The target is a putative Se/S carrier protein-like domain-containing protein from bacteria, and the chain modelled here may be one domain of it.

Target sequence: MPSPFLHEPTCVVILFSIHFVLKAEKLLKKESITHDVIPVPREISSDCGMAVEFLCRDQERVMDLLRSASIHIAGLYRRKGEGGFCLLSISA

The binder is a 93-residue minibinder built mostly from helices, and this is the design that every later change traces back to.

Starting binder sequence: DITIDDVVRFIRRVTRWATNFMRQGEYRRAIRIVDNFGQQFIREIRADADEDDGDDDDEERARQMVELIRSAARALRALVSLRLFLFLLRLNQ

In the modelled complex, the binder lays its first two helices across a surface made of one target helix, a neighboring strand and the loops beside them. Helix 1 of the binder runs along the middle. Its Phe10 sits on the target's Ile18 and Met50, while its Trp17 covers the target's Val37, Ile38, Pro39 and Met50. Charged residues flank this greasy strip: binder Arg9 and Arg13 both pair with the target's Glu25, and Arg13 also reaches the target's Asp36. On helix 2, binder Phe37 rests on the target's Pro39, Cys48, Gly49 and Met50, and binder Phe41 on the target's Ile18 and Leu22. Binder Glu44 hydrogen-bonds to the target's backbone at Ile18 and His19. At the other end of helix 2, binder Arg29 lies close to the target's Arg42, which has the same charge. Helix 3 of the binder makes no listed contact with the target. All of these structures and binding effects are calculated, not measured, and only experiments could confirm them.

The first mutant is Arg29Tyr, at the start of helix 2. It is predicted to be advantageous, so Tyr29 is carried forward into the parent sequence. The old arginine sits near the target's Arg42, and the new tyrosine lies against that same residue. A likely reason is that the swap removes a clash of like charges and offers the arginine an aromatic face instead. Some contacts are lost elsewhere, including a salt bridge from binder Asp5 to the target's Lys26, while binder Phe21 now touches the target's Pro39.

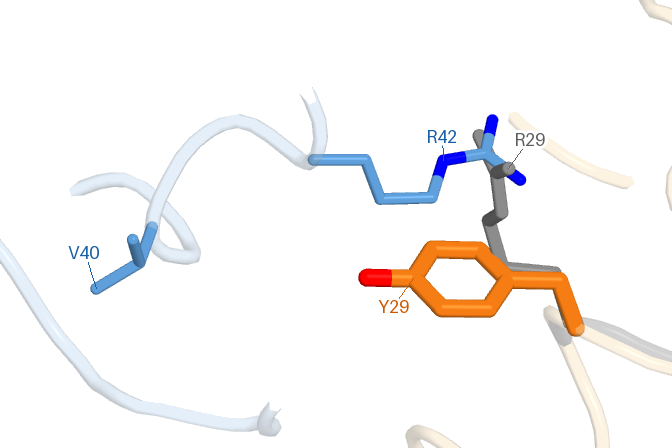
Close-up of Arg29Tyr, with the old side chain in gray, the new one in orange and the target's Val40 and Arg42 in blue; the old binder is laid onto the new pose. Here and below, any dashes link polar atoms that lie close in one sampled model; a bond that most other predictions lack is treated as absent in the text.

Next comes Phe21Ile, near the end of helix 1. This mutant is predicted to impair binding, and the parent sequence keeps Phe21. The phenylalanine rests on the target's Pro39, whereas the isoleucine holds no steady contact with the target. Binder Trp17 does pick up a hydrogen bond to the backbone of the target's Val37, but that does not appear to compensate. The smaller side chain probably leaves the proline less well covered.

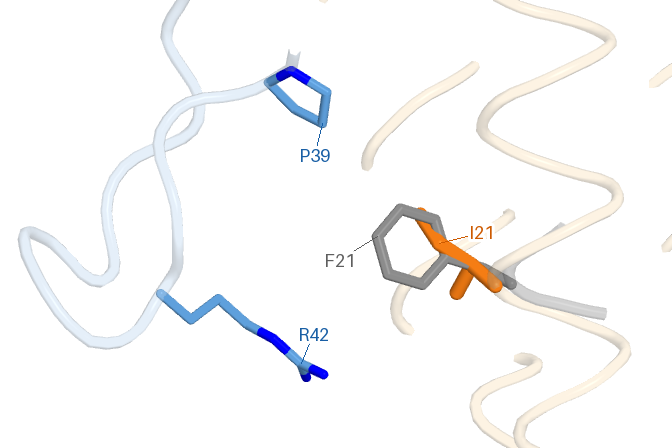
Close-up of Phe21Ile, with the target's Pro39 and Arg42 drawn.

The double mutant Phe41Trp/Glu44Pro changes two helix 2 residues that face the target's helix. It is predicted to be severely damaging, and neither swap is kept. Trp41 still covers the target's Ile18 and Leu22, as Phe41 does. Pro44, by contrast, loses everything Glu44 provides: contact with the target's Ser17 and Ile18, and hydrogen bonds to the backbone of Ile18 and His19. Proline also fits poorly inside a helix, which makes it the likelier culprit, though this pair alone cannot prove it.

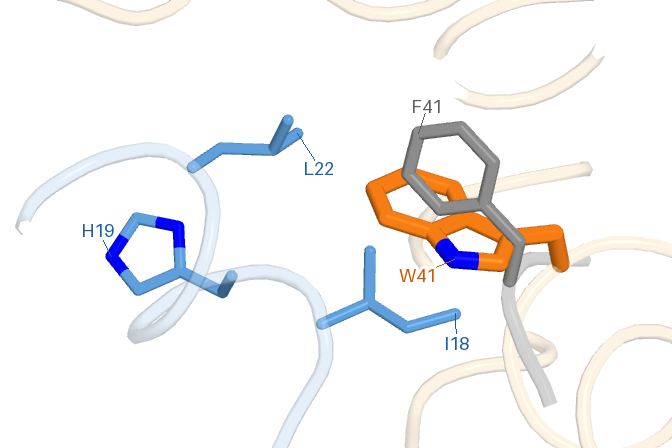
Close-up of Phe41Trp, with the target's Ile18, His19 and Leu22 drawn.

Glu26Asp exchanges one acid for another in the loop between helices 1 and 2. The mutant is predicted to be tolerated, with binding about level with the parent sequence, which stays unchanged. Both side chains form a salt bridge with the target's Arg42. Keeping the negative charge seems to be enough here, even on a side chain one carbon shorter.

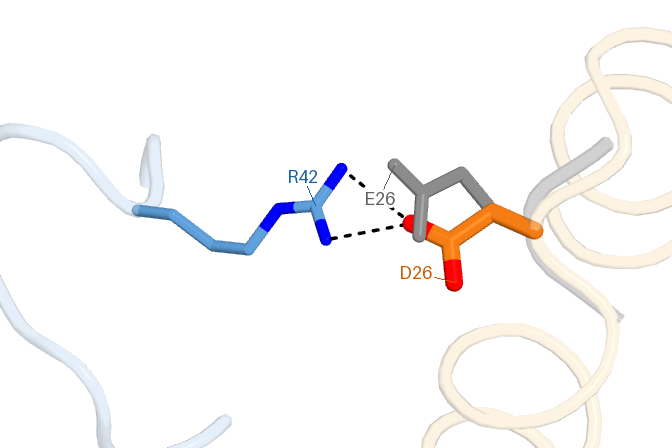
Close-up of Glu26Asp, with the target's Arg42 drawn.

Arg9His lies on helix 1, beside the charged part of the target's helix. It is predicted to be neutral, and Arg9 stays in the parent sequence. In that parent, the arginine only grazes the target's Lys26; the histidine instead hydrogen-bonds to the target's Glu25 and rests against it. The new contact brings no clear predicted gain, perhaps because this charged, exposed edge contributes little overall.

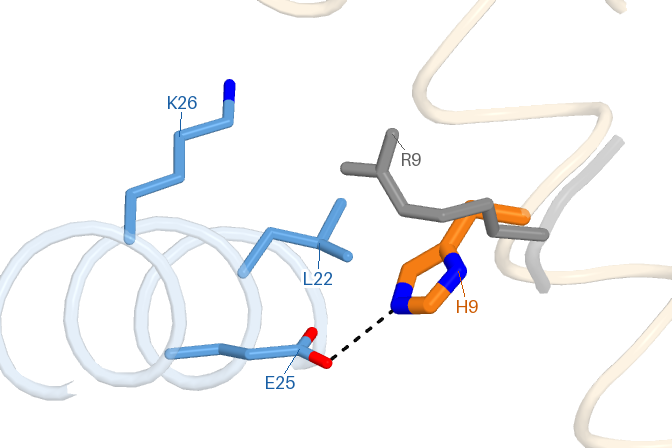
Close-up of Arg9His, with the target's Leu22, Glu25 and Lys26 drawn.

Phe41Tyr adds a single hydroxyl to the helix 2 phenylalanine. The mutant is predicted to impair binding, so Phe41 remains. Phenylalanine covers both Ile18 and Leu22 of the target, but tyrosine keeps only Leu22. Nearby, binder Glu44 gives up its contact with the target's Ser17 and its hydrogen bond to the backbone of Ile18, though it gains contact with His19. The added polar group probably suits this greasy spot badly.

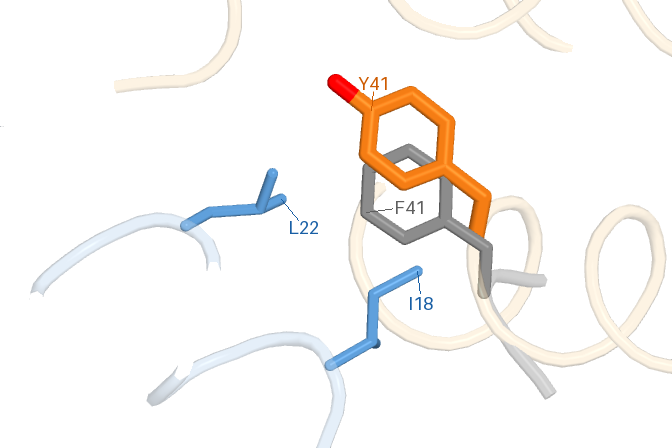
Close-up of Phe41Tyr, with the target's Ile18 and Leu22 drawn.

Ile33Leu/Phe37Lys again alters helix 2, this time where it faces the target's Cys48 loop. The double mutant is predicted to be highly damaging, and the parent sequence is retained. Phe37 spreads over the target's Pro39, Cys48, Gly49 and Met50, while Ile33 makes only marginal contact with Pro39 and Cys48. The model gives no trustworthy placement for the mutant, so its new contacts cannot be read. A charged lysine in place of a large greasy ring is a plausible cause, but the two swaps are not separated here.

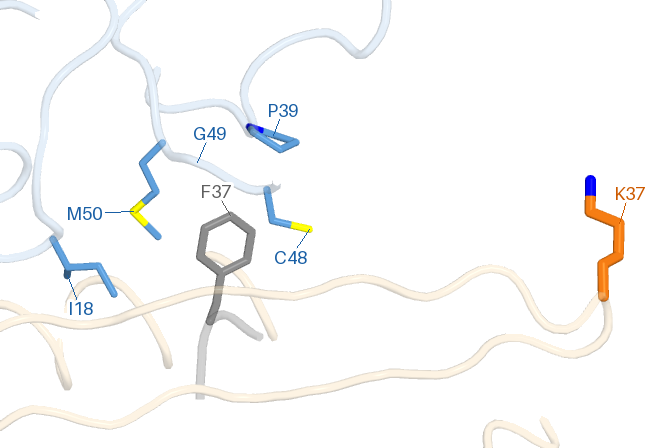
Close-up of Phe37Lys, laid onto the earlier design's pose, with the target's Ile18, Pro39, Cys48, Gly49 and Met50 drawn.

In Arg13His/Trp17Arg, both swaps fall on the face of helix 1 that meets the target. Together they are predicted to impair binding strongly, and neither is adopted. His13 still contacts the target's Glu25 and Val37, with a hydrogen bond to Glu25 replacing the salt bridge. Arg17 gains a salt bridge with the target's Asp36 and stays on Pro39, but it gives up Val37, Ile38 and Met50. One new charge pair probably cannot repay the loss of so much greasy contact, although the result belongs to the pair.

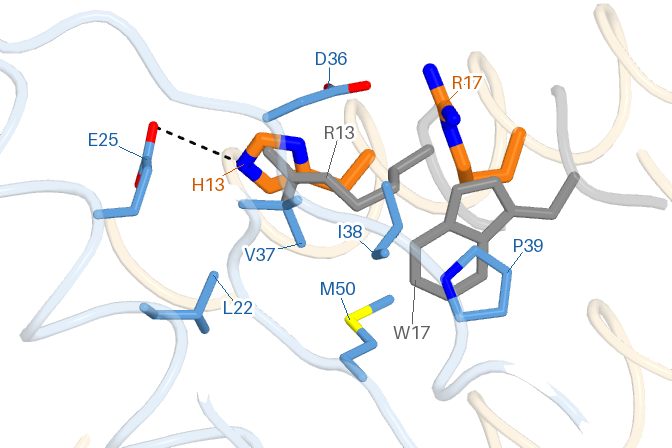
Close-up of Trp17Arg and Arg13His, with the target's Leu22, Glu25, Asp36, Val37, Ile38, Pro39 and Met50 drawn.

Tyr29Trp returns to the start of helix 2 and trades one aromatic residue for a larger one. The mutant is predicted to be tolerated, with no real change, and Tyr29 stays. Tryptophan still lies against the target's Arg42 and also reaches Cys48. The extra reach seems to add nothing noticeable, which suggests that an aromatic face beside the arginine is what counts.

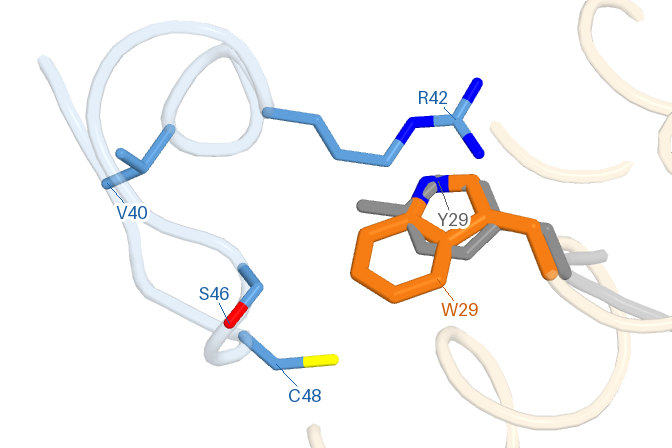
Close-up of Tyr29Trp, with the target's Val40, Arg42, Ser46 and Cys48 drawn.

Asn36Ser puts a smaller polar residue in the middle of helix 2. Predicted binding is essentially unchanged, and the parent sequence keeps Asn36. Both asparagine and serine touch the target's Cys48. The serine is small and polar, and that appears sufficient for this modest contact.

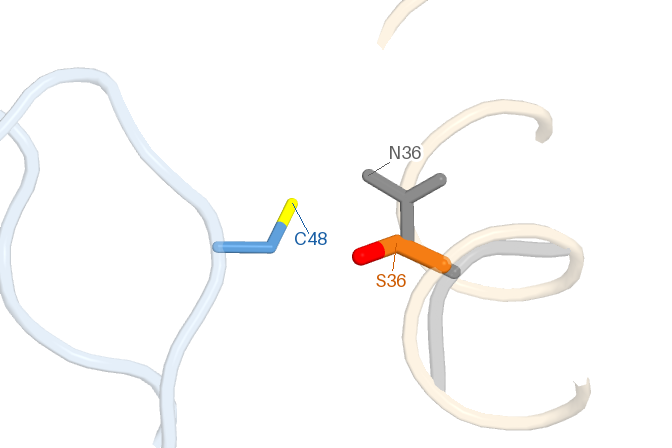
Close-up of Asn36Ser, with the target's Cys48 drawn.

Phe21Tyr/Asn36Leu pairs a helix 1 swap with one on helix 2. The double mutant is predicted to be damaging, and both original residues stay. Leu36 keeps the contact with the target's Cys48. Tyr21, however, makes only slight contact with the target's Pro39 and Arg42, where Phe21 sits firmly on Pro39. As with isoleucine at this position, weaker cover of the proline is a reasonable explanation, but a contribution from Leu36 cannot be excluded.

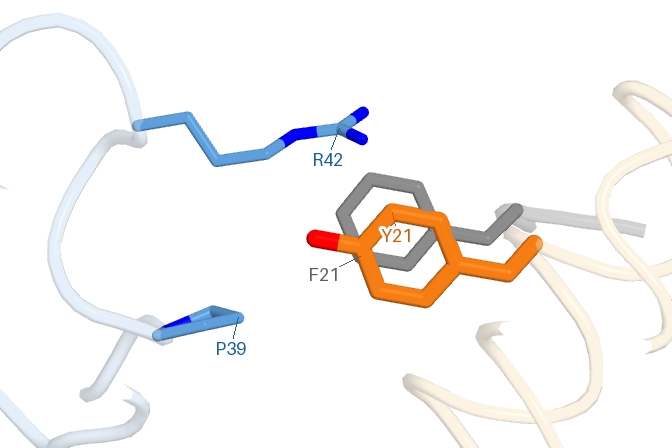
Close-up of Phe21Tyr, with the target's Pro39 and Arg42 drawn.

Ile33Leu now appears by itself on helix 2. It is predicted to be tolerated, leaving binding about the same, and Ile33 is retained. Leucine settles on the target's Cys48, where isoleucine makes only light contact, while binder Phe37 lets go of the target's Pro39. The two side chains are alike in size and greasiness, which may be why so little changes. Since this swap is harmless alone, the heavy predicted loss in the earlier pair points toward Phe37Lys.

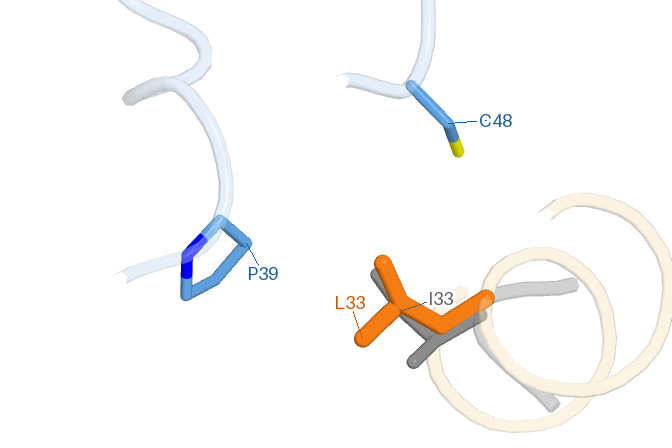
Close-up of Ile33Leu, with the target's Pro39 and Cys48 drawn.

Phe10Leu/Phe41His changes two phenylalanines that both meet the target's Ile18, one from each binder helix. This mutant is predicted to be severely damaging, and both phenylalanines stay. In the parent sequence, Phe10 covers the target's Ile18 and Met50, and Phe41 covers Ile18 and Leu22. The mutant's placement is too uncertain for its contacts to be described. Losing greasy bulk at one site and adding polarity at the other could both hurt, and nothing here divides the blame.

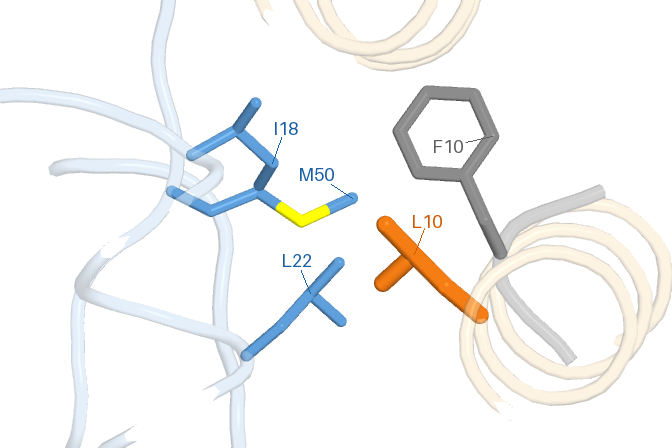
Close-up of Phe10Leu, with the target's Ile18, Leu22 and Met50 drawn.

Arg32Tyr/Glu44Trp makes two aromatic swaps on helix 2. The pair is predicted to impair binding, and the parent sequence is unchanged. Tyr32 stays on the target's Cys48, just as Arg32 does. Trp44 gains broad contact with the target's Ile18, His19 and Leu22 but loses Ser17 and both hydrogen bonds to the target's backbone. Those lost polar contacts may matter more than the added surface, though the effect of Tyr32 is not isolated.

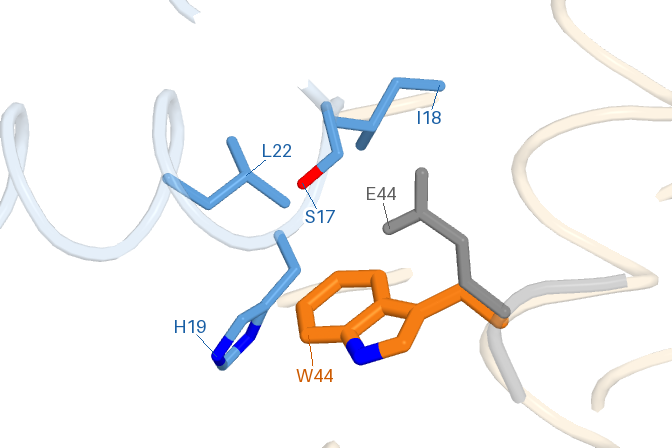
Close-up of Glu44Trp, with the target's Ser17, Ile18, His19 and Leu22 drawn.

Arg13His/Asn36Thr combines a helix 1 swap with one on helix 2. The double mutant is predicted to improve binding, and both His13 and Thr36 join Tyr29 in the parent sequence. His13 replaces a salt bridge to the target's Glu25 with a hydrogen bond and still rests on Val37. Thr36 keeps the contact with Cys48. Binder Arg9 now engages the target's Leu22 and Lys26 more fully, while binder Asp6 loses its contacts with the same two residues. These exchanges do not clearly account for the gain, and credit cannot be assigned to either swap.

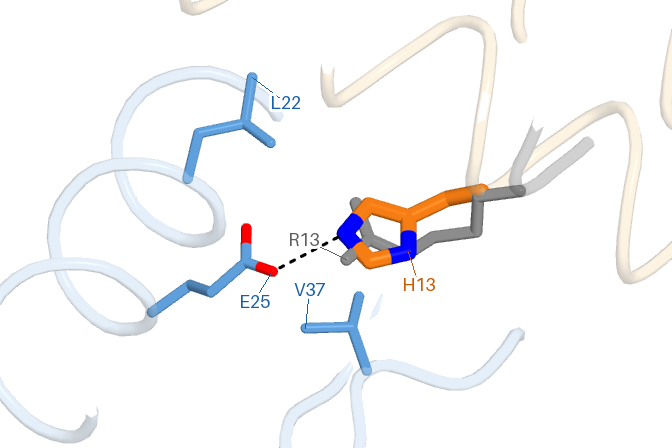
Close-up of Arg13His, with the target's Leu22, Glu25 and Val37 drawn.

Phe37Leu brings a smaller greasy residue to the helix 2 position facing the Cys48 loop. The mutant is predicted to be advantageous, and Leu37 enters the parent sequence. Leucine keeps the target's Cys48 and Gly49 but gives up Pro39 and Met50. The contact list therefore shrinks while the prediction improves, and the contacts alone do not explain why. Perhaps a more compact side chain simply fits this spot better.

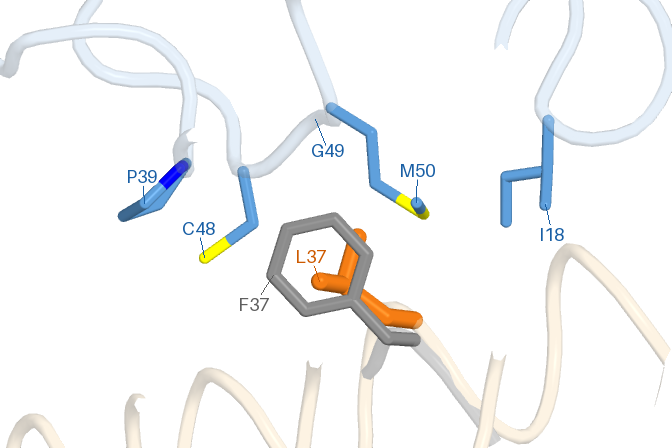
Close-up of Phe37Leu, with the target's Ile18, Pro39, Cys48, Gly49 and Met50 drawn.

Phe41Trp is now tried without a partner. It is predicted to be neutral, and Phe41 is kept. Tryptophan covers the target's Ile18 and Leu22, as phenylalanine does, and adds His19. Preserving the greasy contact seems to be what matters. The result also strengthens the case against Pro44 in the earlier pair, although the parent sequence has changed since then.

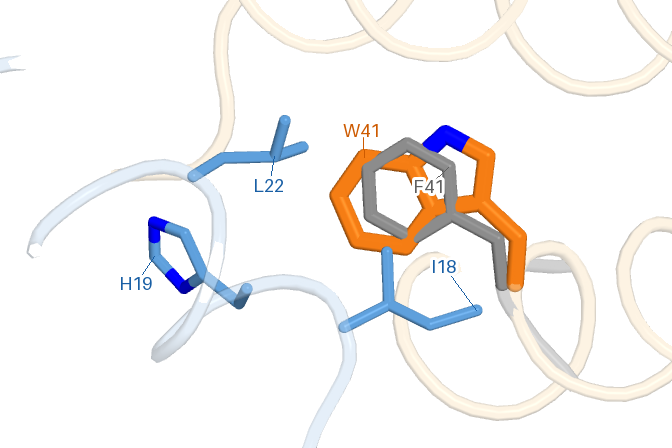
Close-up of Phe41Trp, with the target's Ile18, His19 and Leu22 drawn.

Arg9Ala/Glu26Asp trims a helix 1 side chain and repeats the acid exchange in the loop. The double mutant is predicted to be tolerated, and neither swap is carried forward. Arg9 bonds to the target's Glu25 and to the backbone of Leu22 but also lies close to the like-charged Lys26; Ala9 hardly contacts the target at all. Asp26 keeps its salt bridge with the target's Arg42, and binder Asp6 regains one with Lys26. Relief from the like charge may offset what Arg9 gives up.

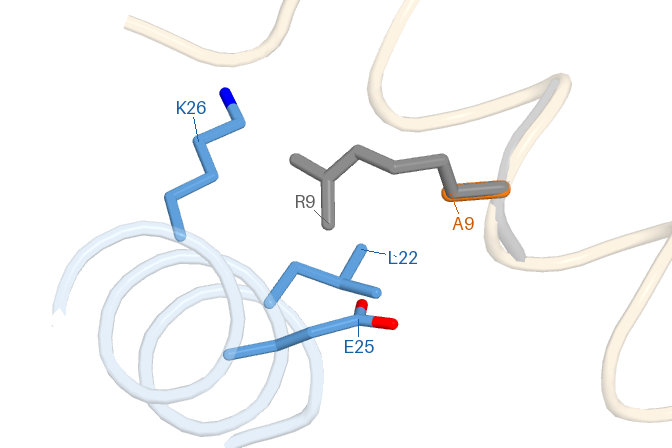
Close-up of Arg9Ala, with the target's Leu22, Glu25 and Lys26 drawn.

Glu67Arg/Leu82Ala moves to helix 3. The mutant is predicted to be neutral, and the parent sequence stands. None of the four side chains, old or new, holds a steady contact with the target. Distance from the interface is the simplest explanation, even for a full reversal of charge at position 67.

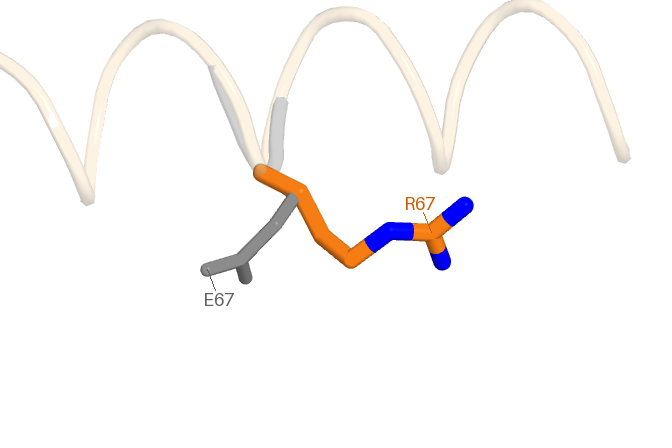
Close-up of Glu67Arg, where no target residue is near enough to be drawn.

The best design overall therefore carries Arg13His, Arg29Tyr, Asn36Thr and Phe37Leu, and it is predicted to bind far better than the starting binder.

Final binder sequence: DITIDDVVRFIRHVTRWATNFMRQGEYRYAIRIVDTLGQQFIREIRADADEDDGDDDDEERARQMVELIRSAARALRALVSLRLFLFLLRLNQ

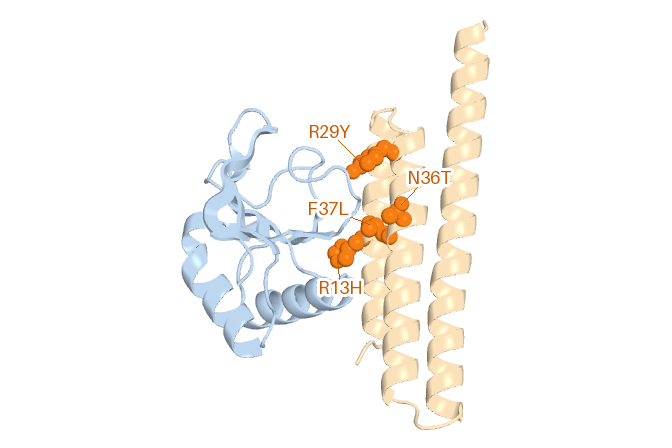
The whole final complex, with the target in pale blue, the binder in pale orange and the side chains that differ from the start shown as orange spheres.

What does this target want from a binder? Above all, the predictions favor greasy cover over its Ile18, Leu22, Pro39 and Met50. Position 41 needs a large aromatic without a hydroxyl: phenylalanine and tryptophan both serve, while tyrosine is predicted to hurt. Position 21 favors phenylalanine on the target's Pro39; isoleucine is worse, and tyrosine looks poor in a pair. Trp17 and Phe10 are probably best left alone, though their replacements were tested only alongside other swaps. Position 37 favors leucine over phenylalanine, and lysine is best avoided there.

Around that core, the details are more specific. Next to the target's Arg42, position 29 favors an aromatic, either tyrosine or tryptophan, over arginine, and position 26 needs an acid, either glutamate or aspartate. Glu44 appears worth keeping for its hydrogen bonds to the target's backbone, since both pairs that replace it are predicted to lose ground. His13 and Thr36 are favored together, with their separate shares unknown.

Other positions leave more freedom. Position 9 accepts arginine, histidine or, alongside Asp26, alanine; position 36 accepts serine, and position 33 accepts leucine. The changes tried on helix 3 make no predicted difference, so such sites are better used for the binder's own needs than for gaining affinity. The broader caution is that a longer contact list is not a reliable guide: Leu37 touches less of the target than Phe37 and is still predicted to be better.